# Fitting a minibinder to Burkholderia Hcp

The target, Hcp from Burkholderia: MLAGIYLKVKGKTQGEIKGSVVQEGHDGKIHILAFKNDYDMPARLQEGLTPAAAARGTITLTKEMDRSSPQFLQALGKREMMEEFEITIHRPKTDTTGGDLTELLFTYKFEKVLITHMDQYSPTPHKDDSNGIKEGLLGYIEEIKFTYSGYSLEHAESGIAGAANWTNG

The starting 82-residue minibinder: SKRKKVKEAYIKLMQFMTDEAEKVLEKRAENGDDDDEEIDELEDKAEEAMEEAWEAFIKKYADAIEVNDDGEYRITFSADDQ

A model of the two together, with the target as the first chain:
């Protein structure tokens, strides 16, 4: 069971793109509702099976609109390369003796990330949820898609890690 | 181009809306999770300002926005829209 997914990202021209998270340990990160890492390829890249352009991975993030959203749209328009792109996945702690309620489960680090698509859904502004403005802000949901050339995934407790590299064309 | 103008205006709209929302969020963080009449009034004013800005944007750029049967608005940008 997951307790949270957070994104930390630095654009080549805009610097760190901060979200609206104010939680201790995650301050300034971007809260992610859903994360999908898509590679429409066989587990092994073999000659002649798939075009190299189809080898790039795709990330789809579902998030609520926050202060990072205009920066992502700017990055899309300017084709800004992301220098850091790190997704951390957390779960509830079984032992809360130290006061921390969540613990790191996985870390993804993505390489040469470009934003390619941004799709936003907005209700009418006069109809927010019943609690007004809260974490997740304005009731607006966005899907943002990125491509990347490679990534690593680490399981925090064991330190076991794997990596994959994709080249574009 | 027309799509580029919409994108620039939408960036400004999001900057305004997120700035207004963050004023409320920062005030809540300062006061903890306690209910506060002053914060509720700040939230109401922010919601009104954001609603007006959103409605003005929709009115001006209606052709760029999809509306579904539930009244939800959808706007999409891609790298190919350059």
């Amino acid at each position: 069971m997951l307790a949270g997914i957070y994104l930390k990202v630095k654009g080549k021209t805009q610097g760190e793109i901060k979200g609206s998270v104010v939680q201790e340990g995650h301050d300034g990160k971007i809260h992610i509702l859903a994360f999908k890492n898509d590679y429409d390829m066989p587990a092994r890249l073999q000659e002649g099976l798939t075009p190299a352009a189809a080898a790039r991975g795709t990330i789809t993030l579902t998030k609520e609109m926050d202060r990072s959203s205009p920066q992502f749209l700017q990055a899309l328009g300017k084709r800004e390369m992301m220098e850091e792109f790190e997704i951390t996945i957390h779960r509830p702690k079984t032992d809360t003796t130290g006061g921390d309620l969540t613990e790191l489960l996985f870390t993804y680090k993505f390489e040469k990330v470009l934003i390619t698509h941004m799709d936003q859904y907005s209700p009418t502004p006069h109809k927010d949820d019943s609690n007004g403005i809260k974490e997740g802000l304005l009731g607006y949901i966005e899907e943002i898609k990125f491509t990347y050339s490679g990534y690593s995934l680490e399981h925090a407790e064991s330190g076991i890690a794997g990596a994959a590299n994709w080249t574009n064309g | 181009s027309k799509r580029k103008k919409v994108k620039e205006a939408y960036i400004k709209l999001m900057q305004f809306m997120t700035d207004e929302a963050e004023k409320v969020l920062e005030k809540r963080a300062e006061n903890g999770d306690d209910d506060d009449e002053e914060i509720d009034e700040l939230e109401d004013k922010a919601e009104e300002a954001m609603e007006e800005a959103w409605e003005a944007f929709i009115k001006k750029y209606a052709d760029a926005i999809e509306v579904n049967d539930d009244g939800e608005y959808r706007i999409t940008f891609s790298a190919d829209d350059q």

The binder's first helix lies against an Hcp helix carrying P70 and L73, while its second meets the Hcp loop around I133. A binder strand pairs, backbone to backbone, with Hcp residues T116 to S122.

All structures and binding outcomes here are computed, and none has been tested in the lab. Each mutant is built from, and compared with, the best design so far, called the working design. Target residues are marked Hcp; the rest are the binder's.

## The first helix

Problem: R28 only grazes Hcp I133. What does R28Y do?

Solution: It is predicted to impair binding severely. The model finds no reliable placement for the binder, a result the faint original contact doesn't explain.

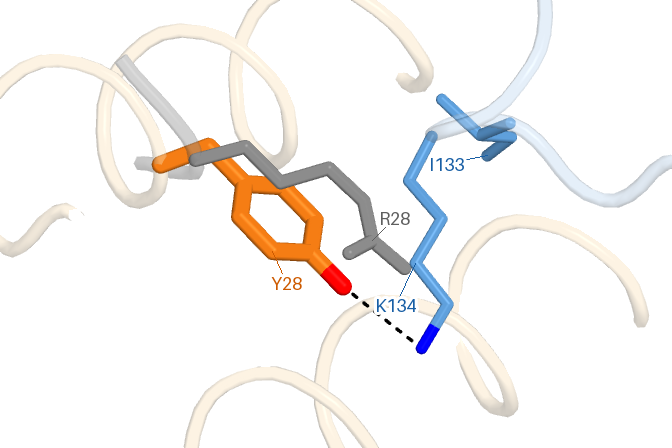
R28Y beside Hcp I133 and K134, with the old side chain gray, the new one orange and target residues blue. Dashes in these pictures mark polar contacts in a single prediction; the description keeps to bonds found in a majority of the models.

Problem: M14 nestles among Hcp M65, S69, P70 and L73. How does M14Q fare?

Solution: Predicted binding is badly impaired, with no convincing complex. Glutamine is about methionine's size, but its amide probably pays a price for leaving water to enter this largely nonpolar patch.

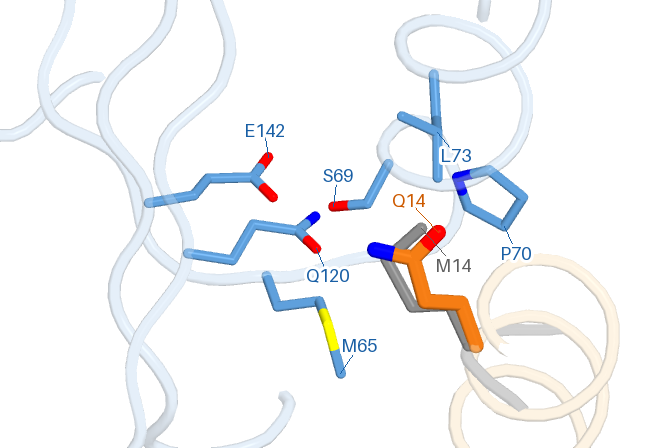
M14Q among Hcp M65, S69, P70 and L73.

## The paired strand and its surroundings

Problem: On the second helix, E43 hydrogen-bonds to the backbone of Hcp I133. On the strand, E72 brushes Hcp S122 and P123, and F77 rests against Hcp L73. What about E43V/E72N/F77L?

Solution: Together they are predicted to impair binding greatly, leaving the binder's position uncertain. Valine's side chain cannot hydrogen-bond, though this mutant alone cannot assign blame.

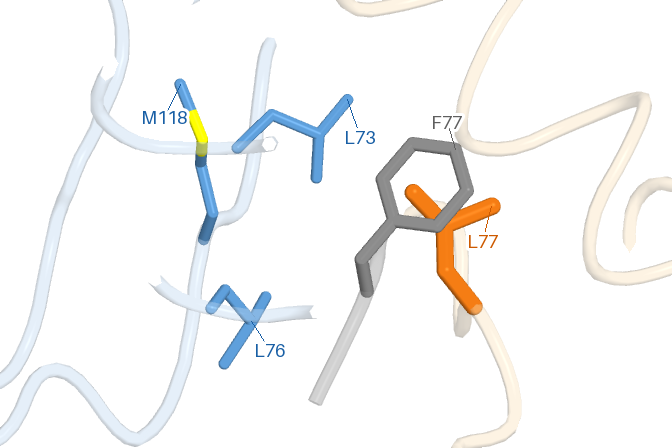
F77L, laid onto the earlier design's pose, near Hcp L73, L76 and M118.

Problem: R74 forms a salt bridge with Hcp D119 and leans on Hcp Y121. What follows from R74Y?

Solution: Modelled binding is sharply impaired, and no dependable arrangement emerges. The likely cause is losing the positive charge opposite the target's aspartate.

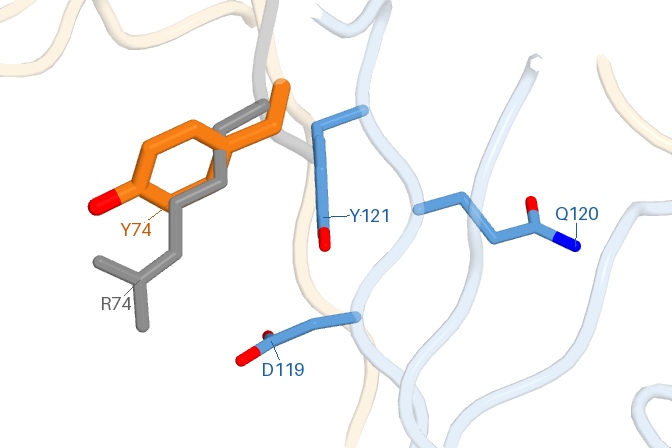
R74Y beside Hcp D119, Q120 and Y121.

Problem: Besides touching Hcp L73, F77 pairs its backbone with Hcp M118. What does F77L do alone?

Solution: It is predicted to impair binding heavily, again without a settled complex, so it could account for the earlier triple mutant's result. Leucine is also hydrophobic, which suggests that the ring's size and shape matter.

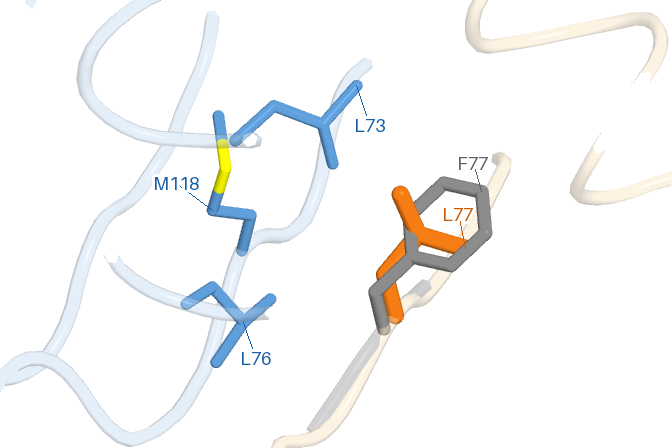
F77L beside Hcp L73, L76 and M118.

Problem: T76 touches Hcp H117 and hydrogen-bonds to Hcp D119. How does T76L compare?

Solution: The prediction is greatly impaired binding, with no trustworthy placement. Leucine removes the hydroxyl and adds greasy bulk, probably a poor match for these polar neighbours.

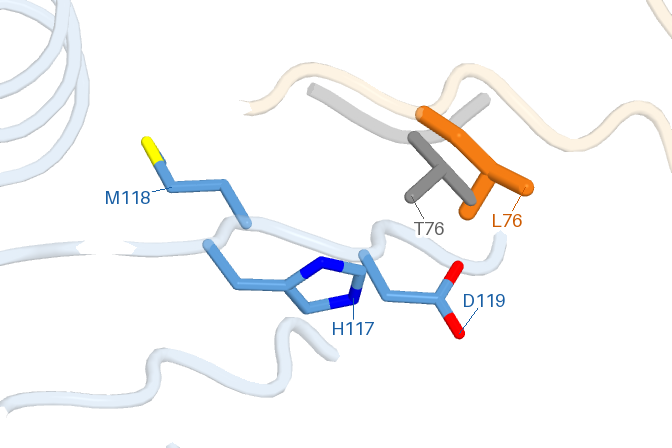
T76L across from Hcp H117, M118 and D119.

## Across the binding face

Problem: On the first helix, Y10 touches Hcp L73 and hydrogen-bonds to Hcp Q120, while M17 meets Hcp L138 and Y140. Just past the strand, A79 makes backbone hydrogen bonds with Hcp T116 and R79. What comes of Y10Q/M17L/A79W?

Solution: Expected binding is severely impaired, and the complex is unresolved. Lost aromatic packing or crowding by tryptophan could contribute, but the changes aren't separated.

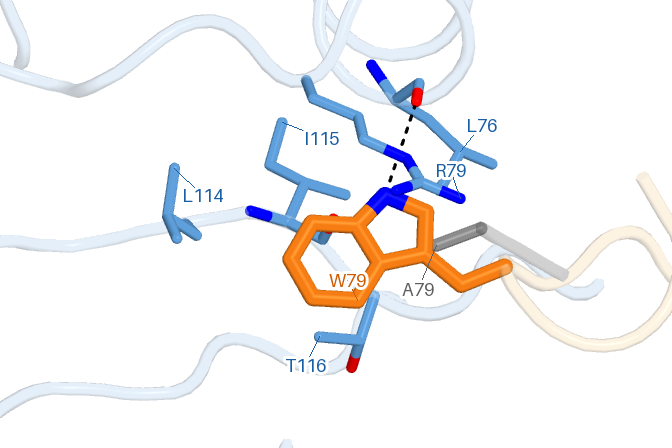
A79W near Hcp L76, R79 and T116.

Problem: M17 sits against Hcp L138 and Y140, second-helix E47 hydrogen-bonds to the Hcp I133 backbone, and strand residue S78 skims Hcp L76, T116 and H117. What does M17V/E47F/S78Y do?

Solution: The trio is predicted to impair binding drastically, with no clear docking. Shortening residue 17, removing a hydrogen-bond acceptor and adding bulky rings are all possible causes.

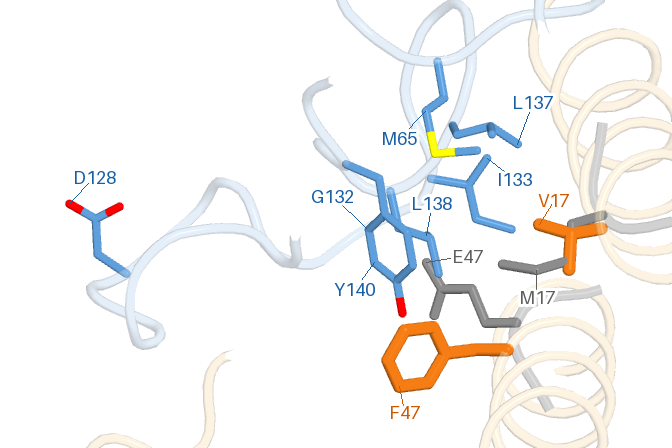
E47F and M17V with Hcp M65, I133, L138 and Y140.

Problem: In the helices, I11 contacts Hcp L73 and Q74, V24 grazes Hcp I133, and M50 lies against Hcp I133 and L138. How does I11E/V24M/M50S fare?

Solution: Computed binding is strongly impaired, and the binder has no assured position. Two hydrophobic contact residues turn polar, a plausible explanation, although neither change is tested alone.

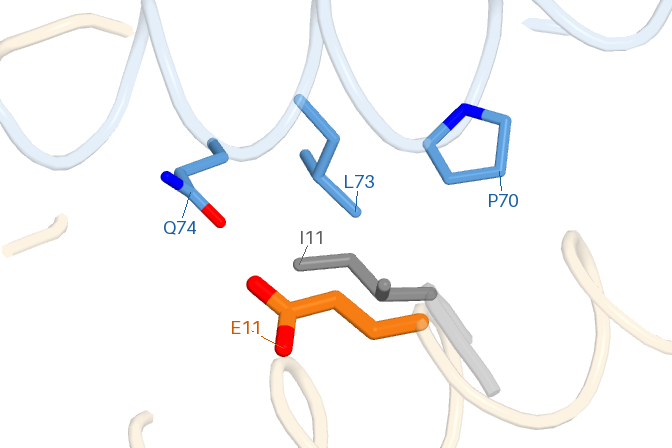
I11E beside Hcp P70, L73 and Q74.

Problem: M14 occupies the patch around Hcp M65 and L73, second-helix E51 touches Hcp P125, and S78 lightly meets the Hcp strand. What about M14A/E51D/S78D?

Solution: This mutant is predicted to impair binding severely and gives no credible complex. Alanine may leave a hollow where methionine sat, though the other changes could contribute. The starting sequence remains the working design.

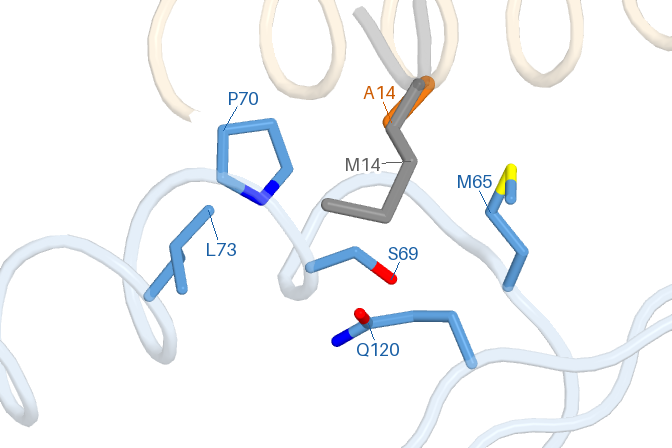
M14A among Hcp M65, S69, P70 and L73.

## Along the first helix

Problem: T18 lies against Hcp M65, D66 and R67. What does T18V do?

Solution: It is predicted to improve binding and joins the working design. V18 keeps the contact with Hcp R67, while E22 loses a hydrogen bond to Hcp S20, so contacts alone don't explain the gain. Trading a hydroxyl for a methyl may make the position easier to bury.

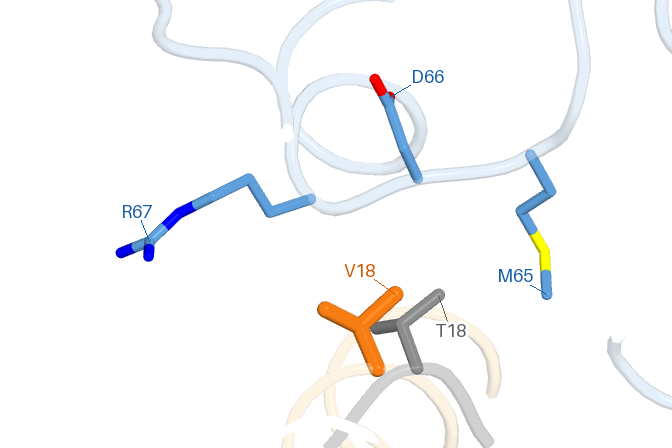
T18V beside Hcp M65, D66 and R67.

Problem: With V18 present, M14 reaches Hcp M118 as well as its earlier partners. How does M14Q fare here?

Solution: Once again, predicted binding is badly impaired and the placement unreliable. The apparent preference for a nonpolar side chain holds in both backgrounds.

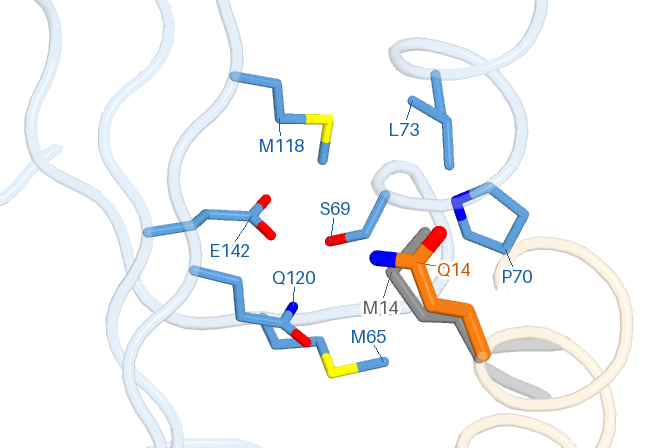
M14Q among Hcp M65, P70, L73 and M118.

Problem: In the working design, L25 just reaches Hcp K134. What follows from L25R?

Solution: Predicted binding is essentially unchanged, and L25 stays. The arginine lies near the likewise positive Hcp R67; perhaps water around this edge softens the repulsion.

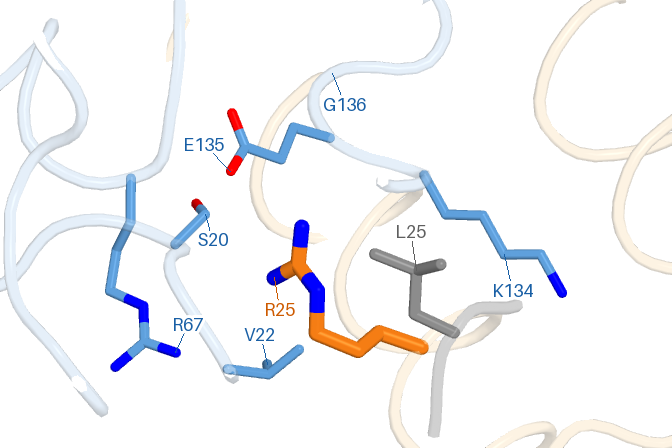
L25R near Hcp R67, K134 and E135.

## The second helix and the strand

Problem: W54 brushes Hcp Y140, T76 hydrogen-bonds to Hcp D119, and S78 skims Hcp L76, T116 and H117. What does W54H/T76S/S78D do?

Solution: The model predicts improved binding, and all three changes carry forward. H54 still only brushes Hcp Y140, S76 keeps the bond to Hcp D119, and D78 gains one to Hcp H117. Elsewhere, E43 and E47 regain hydrogen bonds to the Hcp I133 backbone, and M50 regains contact with Hcp L138. The binder may sit better overall, but no single change can take the credit.

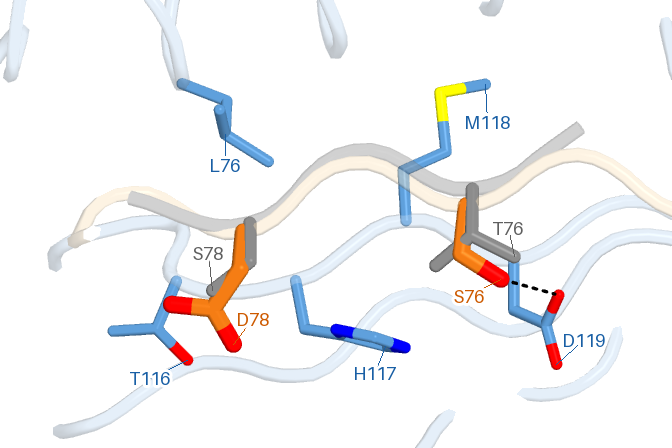
T76S and S78D opposite Hcp T116, H117 and D119.

Problem: A46 and H54 lightly touch Hcp I133 and Y140, respectively, and Y73 pairs its backbone with Hcp S122. How does A46M/H54A/Y73M compare?

Solution: It is predicted to impair binding and is set aside. M46 reaches Hcp L137 and M73 keeps the pairing, but A54 has no lasting contact. E47 also lets go of Hcp I133, and A79 of Hcp L76, losses that may outweigh the new packing.

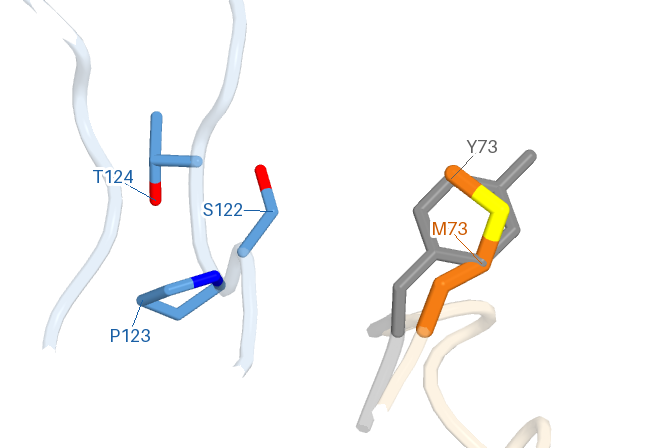
Y73M beside Hcp S122, P123 and T124.

## Around Hcp L73

Problem: K7, early in the first helix, rests on Hcp L73 and G77. What comes of K7L?

Solution: Predicted binding improves, so L7 enters the working design. It touches the same residues, and probably suits that nonpolar surface better than a flexible, charged lysine.

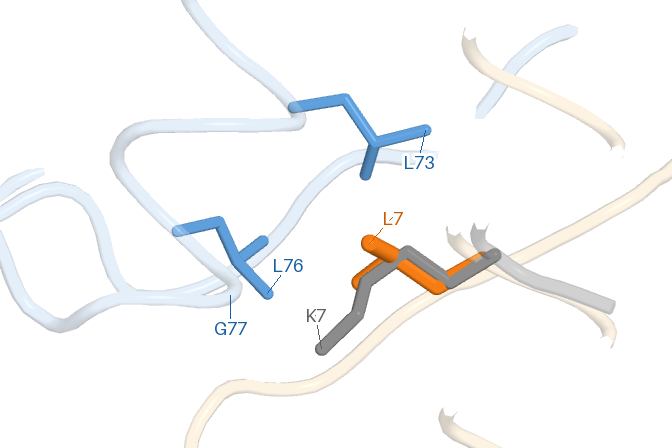
K7L beside Hcp L73, L76 and G77.

Problem: F77 now contacts Hcp L73 and L76, with backbone hydrogen bonds to Hcp H117 and M118. What does F77Y do?

Solution: One added hydroxyl is predicted to impair binding severely, leaving no reliable complex. Taken with F77L, this suggests a snug, nonpolar space that leucine fills poorly and tyrosine overruns.

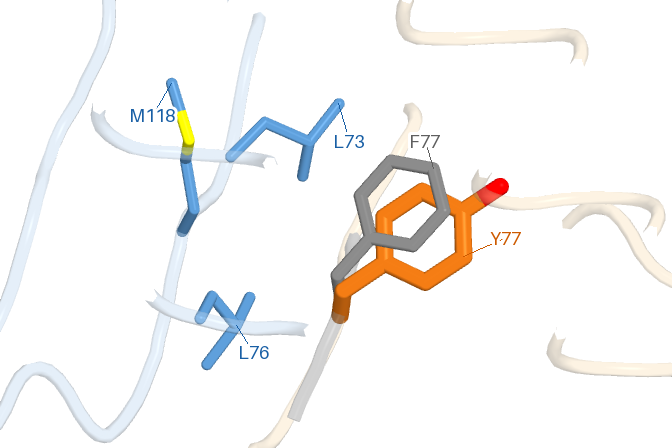
F77Y beside Hcp L73, L76 and M118.

## The whole interface

The best design carries K7L/T18V/W54H/T76S/S78D. It is predicted to bind far better than the start, with a confidently modelled interface.

Its sequence: SKRKKVLEAYIKLMQFMVDEAEKVLEKRAENGDDDDEEIDELEDKAEEAMEEAHEAFIKKYADAIEVNDDGEYRISFDADDQ

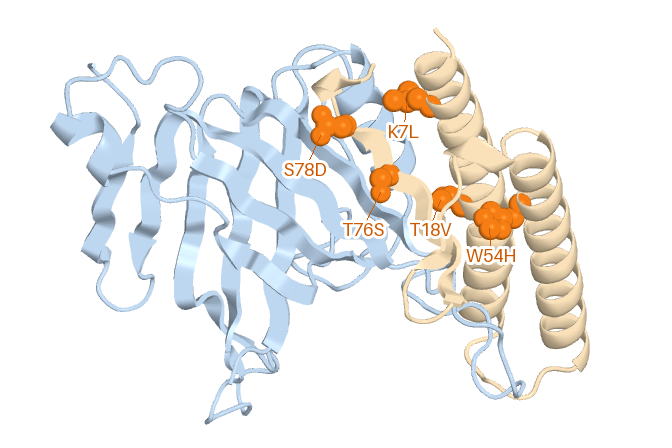
The final complex, with Hcp pale blue, the binder pale orange and side chains that differ from the start as orange spheres.

Against the Hcp helix and its neighbouring loop, the predictions favor nonpolar side chains: leucine at binder position 7, methionine at 14, valine at 18 and phenylalanine at 77. Y10, I11 and M17 extend this face, while E43, E47 and M50 meet Hcp I133, though these six are only ever changed in combinations.

Along the paired strand, they favor polar partners for Hcp D119: arginine at 74 and a small hydroxyl-bearing residue at 76. The case for D78 is less certain, since it appears in both a favored and a disfavored mutant, and its bond to Hcp H117 is absent from the final model.

The changes to avoid, by these predictions, are a polar side chain at 14, a smaller or hydroxyl-bearing one at 77, greasy bulk at 76, and tyrosine in place of arginine at 28 or 74.